# A two-helix minibinder against a PIN domain nuclease

This site asks a binder to cover a broad hydrophobic surface while accommodating the charges around its rim. Tryptophan, phenylalanine and aliphatic side chains, mostly on helices, lie close to acidic and basic groups that are costly to shield from water without a partner. The target is the PIN domain nuclease of a toxin-antitoxin system from Longimicrobium, and the binder is a 63-residue miniprotein with two helices joined by a loop.

Target sequence: MNRVLLDTHTFLWLTLEDGRLSSAARAMIDAEDTRALVSIVSLWEIGIKSGIGKLDLPDDFDSFVAAELRKRAIAILDLELAHVYRVHALPLHHRDPFDRMLVAQSLAEGIPVVGRDRELDAYGVDRRW

Starting binder: MSEEEIFDKLFDEFKDESFDEMLEDIIEIMPKKGSNTITVDDMRELFKKFIKNFRKYLKEKLK

All structures and outcomes here are computed, so each change in binding is a prediction rather than a measurement. Each candidate is made from the best design so far, called the current lead, and compared with it. Substitutions always refer to the binder.

## The Ile48–Ile52 ridge and the charged rim

The first candidate combines Asp8→Gln, Lys15→Asn and Ile51→Phe, and ranks far worse than the starting design. In that design, Asp8 pairs with the target's Lys54, Lys15 with its Glu45 and Asp96, and Ile51 rests on its Ile48 and Ile52. Neutral amides cannot form those salt bridges, and a phenyl ring needs more room. Either could matter, but the candidate has no reliable modelled pose to inspect.

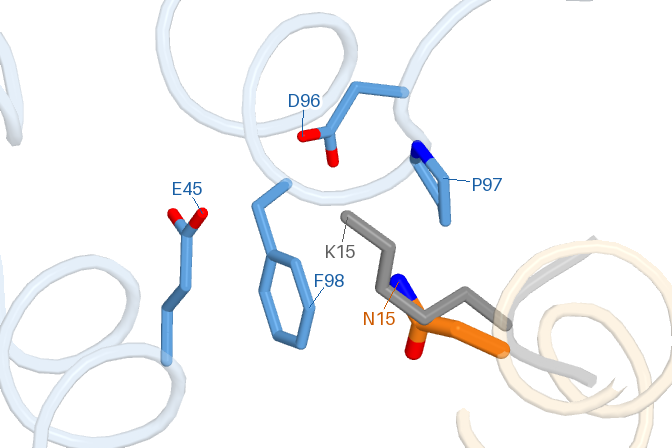
Lys15→Asn near the target's Glu45, Asp96, Pro97 and Phe98, with the old side chain gray, the new one orange and the target's residues blue. Throughout, dashed lines are the polar contacts of just the one model drawn; the text follows the consensus of the predictions, so the two can differ.

Phe11→Gln, Phe54→Ile and Arg55→Asn together are predicted to impair binding severely. Both original phenylalanines lie against the target's Ile52, with Phe11 also covering Ile48 and Lys49, while Arg55 hydrogen-bonds to the backbone of the target's Gly51. Removing both rings plausibly leaves this ridge poorly covered, although the binder's placement again becomes too uncertain to tell.

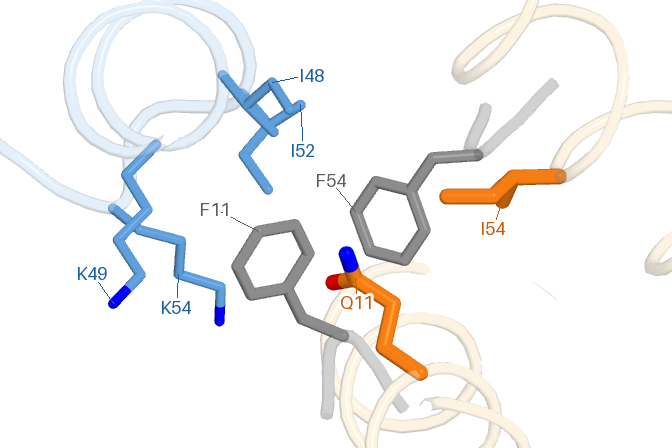
Phe11→Gln and Phe54→Ile beside the target's Ile48, Lys49, Ile52 and Lys54.

With Phe11→Tyr and Asp16→Leu, predicted affinity is much higher, and this pair becomes the current lead. Tyr11 keeps a ring on the target's Ile48 and Ile52, though it loses Lys49. Leu16 exchanges a salt bridge to the target's Arg95 for packing against that residue. An exposed ion pair may be worth less than covering the arginine's aliphatic stem, but neither substitution is tested alone. The gain comes even as the binder's loop loses backbone hydrogen bonds to the target's Leu79 and Leu81.

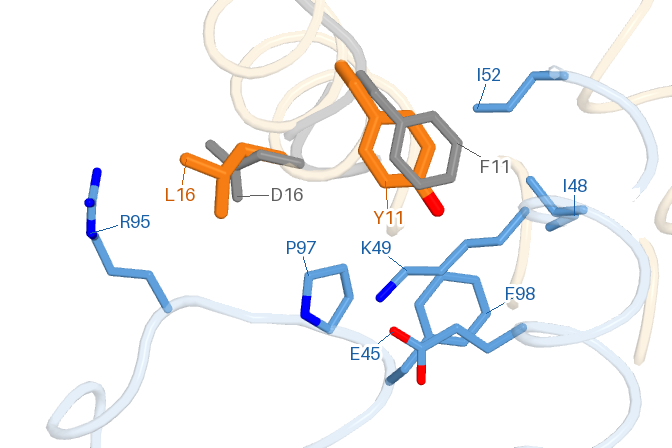
Phe11→Tyr and Asp16→Leu among the target's Glu45, Ile48, Lys49, Ile52, Arg95, Pro97 and Phe98.

## The Leu79–His88 flank

A candidate carrying Leu23→Trp, Asn36→Trp and Thr37→Ser is disfavored by the calculation. Trp23 adds the target's Val84 to the Val87 and His88 that leucine touched, and Trp36 packs and makes a backbone hydrogen bond at the target's Leu81. However, Ser37 loses threonine's hold on the target's Asp78, and the binder's Phe19 leaves Val87. The added bulk may displace useful neighbors.

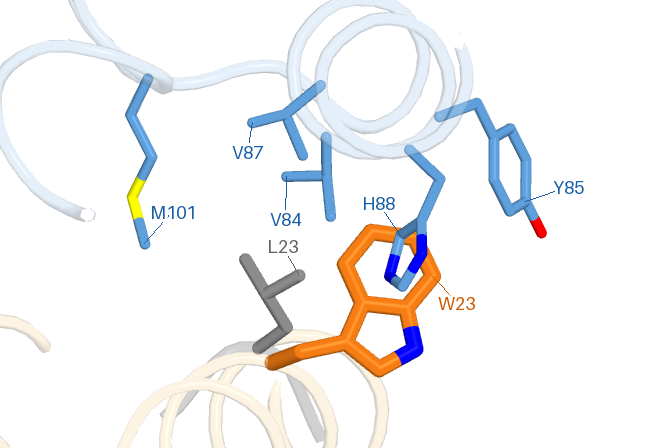
Leu23→Trp facing the target's Val84, Tyr85, Val87, His88 and Met101.

Phe7→Thr, Met30→Arg and Glu45→Ile are predicted to be harmless as a set, but bring no gain and are not kept. Thr7 gives up the ring's contacts with the target's Ile52 and Lys54, while Arg30 retains Leu81 but loses Leu79 and Glu80. Binder position 45 has no lasting contact in either form. The binder's Tyr11 now reaches the target's Lys49 and Lys54, which may compensate.

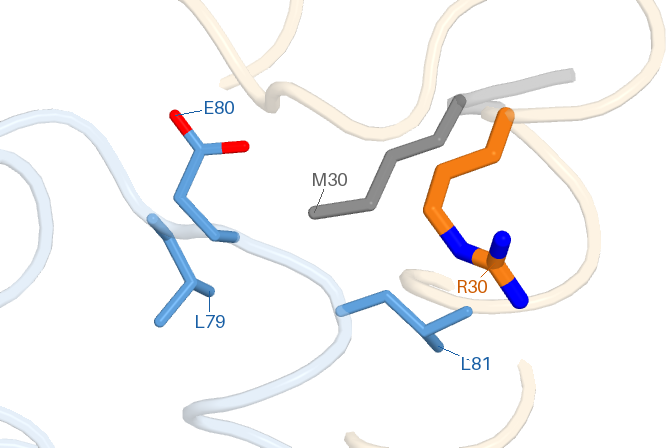
Met30→Arg next to the target's Leu79, Glu80 and Leu81.

## The central patch around Trp44

Phe50→Tyr, on its own, lowers predicted affinity. The new ring still meets the target's Ile48 and also reaches its Trp44, so lost contact is not the explanation. The only chemical difference is a hydroxyl, which probably pays a price for leaving water to sit among mostly nonpolar groups.

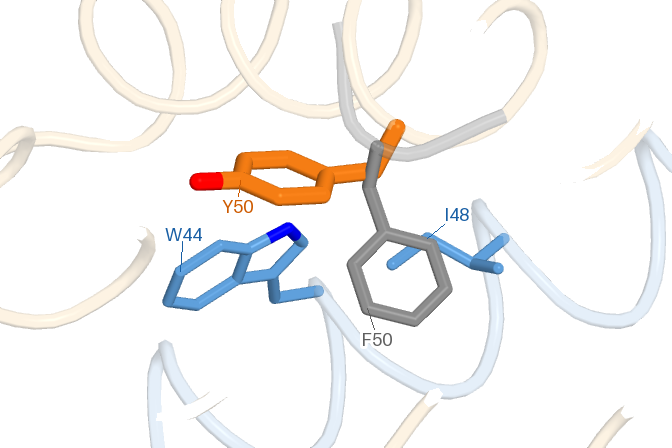
Phe50→Tyr against the target's Trp44 and Ile48.

Val40→Lys with Ile51→Thr is predicted to be very harmful. Binder position 40 only grazes the target before and after. Ile51 spans the target's Ile48, Gly51 and Ile52, whereas the smaller, polar threonine holds only Ile52. Poorer coverage of the ridge is a likely cause, though the new lysine could also contribute.

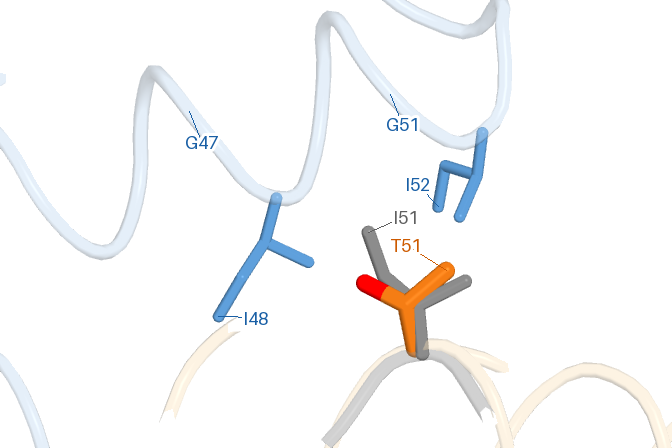
Ile51→Thr beside the target's Gly47, Ile48, Gly51 and Ile52.

Ile26→Val leaves predicted binding about the same, and the current lead stands. Valine meets the target's Trp44 and Leu79 just as isoleucine does. A branched hydrophobic residue one carbon smaller appears sufficient here.

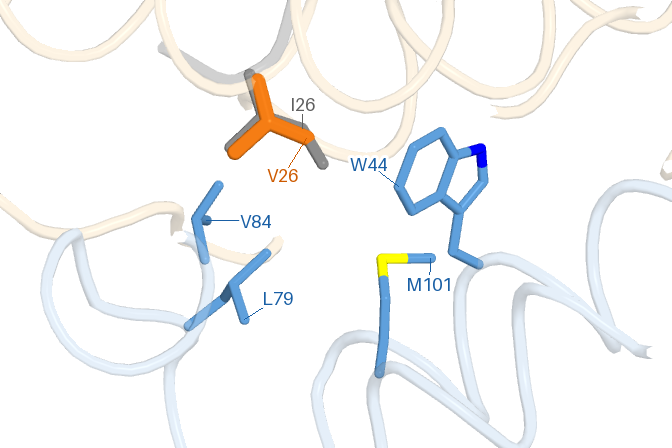
Ile26→Val among the target's Trp44, Leu79, Val84 and Met101.

The combination of Ile26→Arg, Ile27→Ala and Met30→Gln ranks far worse. The original residues form a nonpolar strip over the target's Trp44, Leu79, Leu81 and Val84. Their replacements introduce a charge, a much shorter side chain and an amide, plausibly dismantling that strip. No dependable pose emerges, so the individual effects remain unknown.

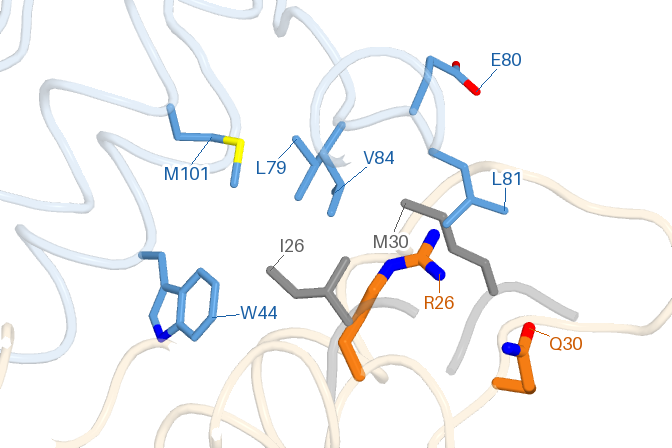
Ile26→Arg and Met30→Gln near the target's Trp44, Leu79, Glu80, Leu81, Val84 and Met101.

Leu46→Trp and Ile51→Val are together predicted to impair binding. Trp46 lies on the target's Trp44, as leucine does, and finds no new partner. Val51 keeps the target's Ile52 but loses Ile48 and Gly51, the same losses seen with threonine. Since valine is nonpolar, reach may matter at position 51, although the tryptophan could share responsibility.

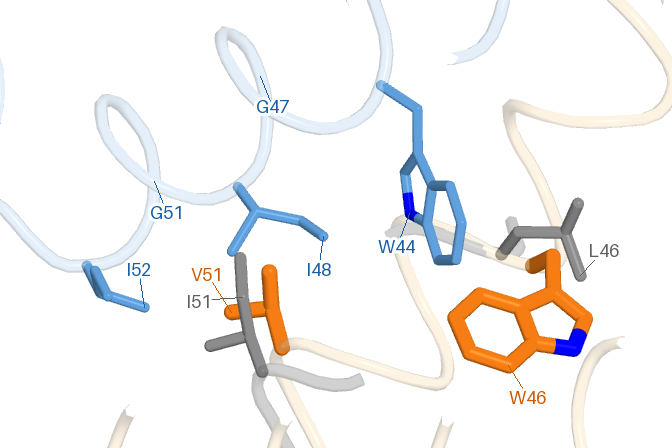
Ile51→Val and Leu46→Trp with the target's Trp44, Gly47, Ile48, Gly51 and Ile52.

Predicted affinity is lower with Phe19→Trp and Ile26→Met. Trp19 stays on the target's Pro97 and Met101 but leaves Val87, while Met26 keeps Trp44 and Leu79 and extends to Met101. Both new side chains thus meet the same target methionine and may compete for room, but the contacts give no clear cause.

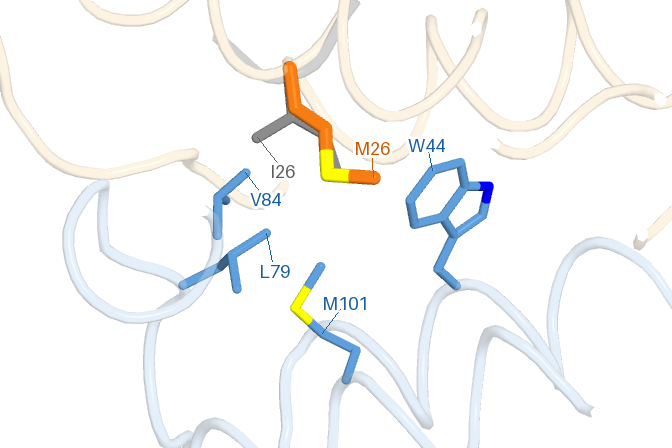
Ile26→Met with the target's Trp44, Leu79, Val84 and Met101.

## The Ile40–Phe61 surface

Glu4→Asp, Met43→Gln and Arg55→Ala are strongly disfavored by the calculation. The shorter Asp4 loses a salt bridge to the target's Lys54, and Ala55 gives up a marginal contact with its Gly51. Met43 nestles among the target's Ile40, Leu43, Trp44 and Phe61, whereas glutamine retains only Ile40. An amide in this hydrophobic hollow is the likeliest problem, since that salt bridge also disappears in candidates with unchanged rank.

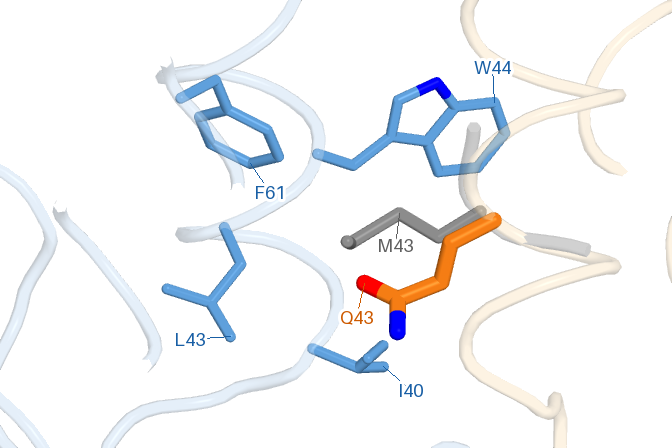
Met43→Gln among the target's Ile40, Leu43, Trp44 and Phe61.

Phe47→Met alone is predicted to improve binding and joins the current lead. Both side chains touch the target's Trp44, Gly47, Ile48 and Phe61, so the partners do not explain the gain. A flexible chain may settle over the glycine more comfortably than a rigid ring. Elsewhere, the binder's Asn36 regains its backbone hydrogen bond to the target's Leu81.

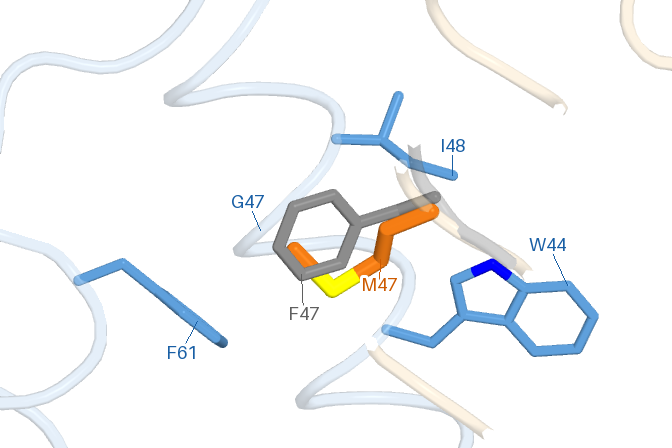
Phe47→Met against the target's Trp44, Gly47, Ile48 and Phe61.

## Around Pro97 and the neighboring helices

Lys15→Arg with Met30→Phe ranks worse. Arg15 preserves the salt bridge to the target's Asp96 and the packing on Pro97 and Phe98, but brings its positive charge close to the target's Lys49. Phe30 adds Val84 to methionine's contacts with the target's Glu80 and Leu81. Repulsion could outweigh that extra packing, though the two substitutions are not separated.

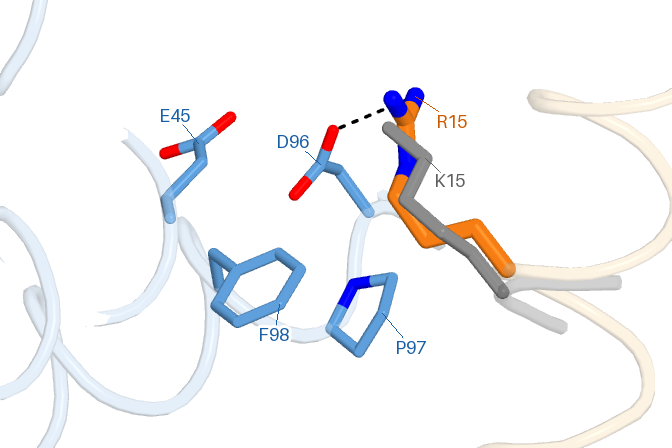
Lys15→Arg near the target's Glu45, Asp96, Pro97 and Phe98.

Ile27→Leu is predicted to be harmless, with no advantage over the current lead, and is not carried forward. Either isomer rests on the target's Val84, and the other contacts stay the same. This spot seems indifferent to where the side chain branches.

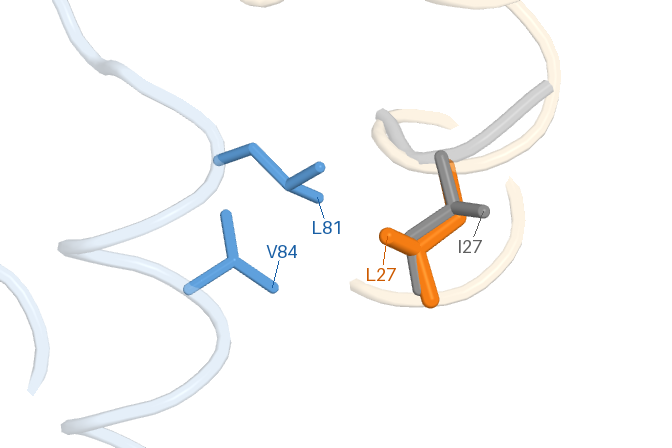
Ile27→Leu beside the target's Leu81 and Val84.

Phe19→Glu, Val40→Leu and Met47→Arg are favored by the calculation, and all three enter the current lead. Glu19 leaves the target's Val87, keeps Pro97 and forms a salt bridge with Arg100. Leu40 reaches far enough to pack on the target's Ile40, which valine only brushed. Arg47 stays over the target's Gly47 and Ile48, presumably using its aliphatic stem, but loses Trp44 and Phe61. The new ion pair and the leucine's packing could each explain the gain, and the arginine may simply be tolerated.

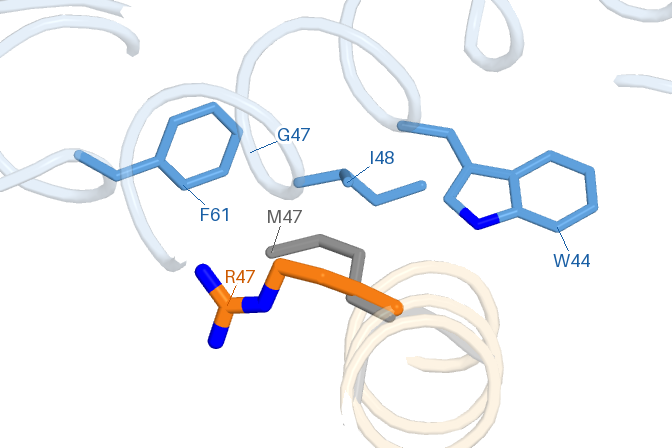
Met47→Arg with the target's Trp44, Gly47, Ile48 and Phe61.

Ile38→Leu and Phe54→Trp are predicted to be harmful together. Leu38 keeps the backbone hydrogen bond to the target's Leu79 and adds packing there, while Trp54 meets only its Ile52, as phenylalanine does. Meanwhile, the binder's Phe7, Tyr11 and Leu16 lose contact with the target's Ile52, Lys49 and Asp96, respectively. The larger ring may be nudging the binder's first helix out of place.

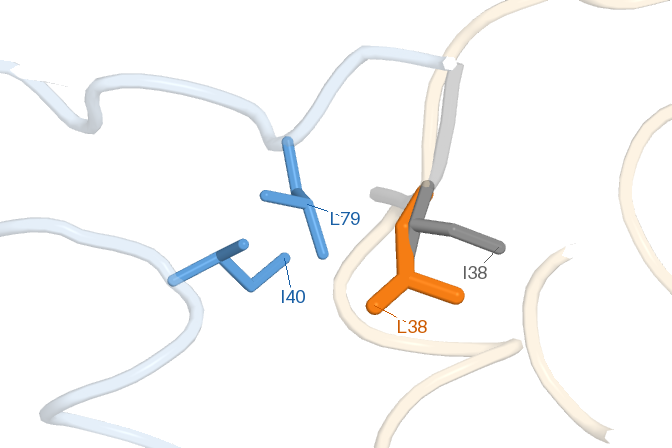
Ile38→Leu near the target's Ile40 and Leu79.

The single substitution Met22→Lys gives lower predicted affinity. Lysine touches the same target residues as methionine, Trp44, Pro97 and Phe98, but brings a charge into this nonpolar cluster without forming a salt bridge. The binder's Phe50 also loses contact with the target's Phe98. A similar shape apparently does not make up for the cost of shielding a charge from water.

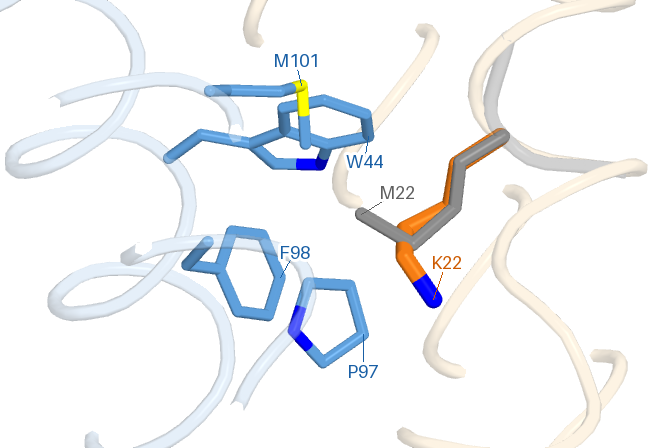
Met22→Lys among the target's Trp44, Pro97, Phe98 and Met101.

Ile27→Met, Met43→Ile and Arg55→Tyr are predicted to be helpful, and the candidate becomes the current lead. Met27 shifts from the target's Val84 to Leu81. Ile43 loses the target's Leu43 but, unlike glutamine, keeps Trp44 and Phe61 along with Ile40. Tyr55 trades a hydrogen bond to the backbone of the target's Gly51 for packing on Ile52. The binder also gains a Lys15 salt bridge to the target's Glu45 and a Thr37 hydrogen bond to its Glu80, so the benefit cannot be assigned to one change.

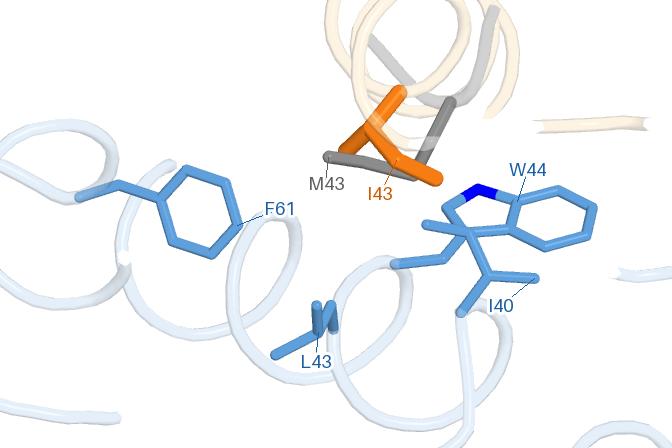
Met43→Ile among the target's Ile40, Leu43, Trp44 and Phe61.

## The assembled interface

That last candidate is the best design overall. It ranks far better than the start and has a confidently predicted interface, carrying Phe11→Tyr, Asp16→Leu, Phe19→Glu, Ile27→Met, Val40→Leu, Met43→Ile, Phe47→Arg (by way of methionine) and Arg55→Tyr.

Final binder: MSEEEIFDKLYDEFKLESEDEMLEDIMEIMPKKGSNTITLDDIRELRKKFIKNFYKYLKEKLK

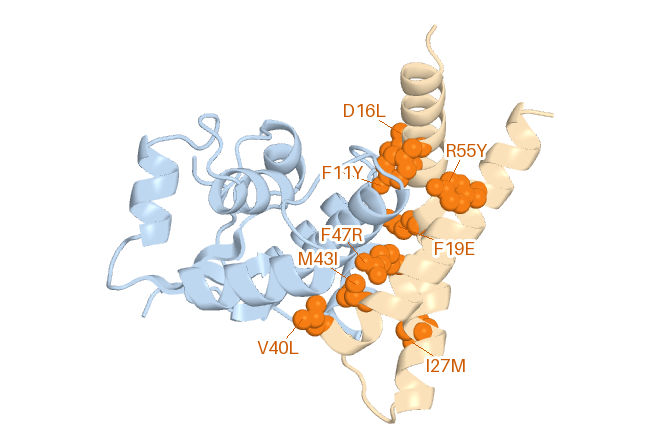
The final complex, with the target pale blue, the binder pale orange and side chains that differ from the start shown as orange spheres.

The predictions favor nonpolar cover over the target's Trp44, Ile48 and Phe98. Single substitutions give the clearest guidance: methionine over lysine at binder position 22, phenylalanine over tyrosine at 50, and methionine over phenylalanine at 47, where arginine also works in combination. Position 26 accepts isoleucine or valine, and position 27 accepts isoleucine or leucine, with methionine in the final set.

Evidence from grouped substitutions is less certain. It favors aromatic rings at binder positions 11, 54 and 55 around the target's Ile52, isoleucine at 51 to span the ridge, and hydrophobic residues at 40 and 43 over the target's Ile40. At the rim, the preferred design places Lys15 by the target's Glu45 and Asp96, Glu19 by its Arg100, and Leu16 against its Arg95. The binder's loop makes backbone hydrogen bonds to the target's Leu79 and Leu81, though these come and go without tracking rank.

The calculations argue against unpaired charges or polar groups in the central patch, shorter side chains at position 51 and, tentatively, arginine at 15 near the target's Lys49. Added bulk also deserves caution, since every candidate that introduces a tryptophan ranks worse.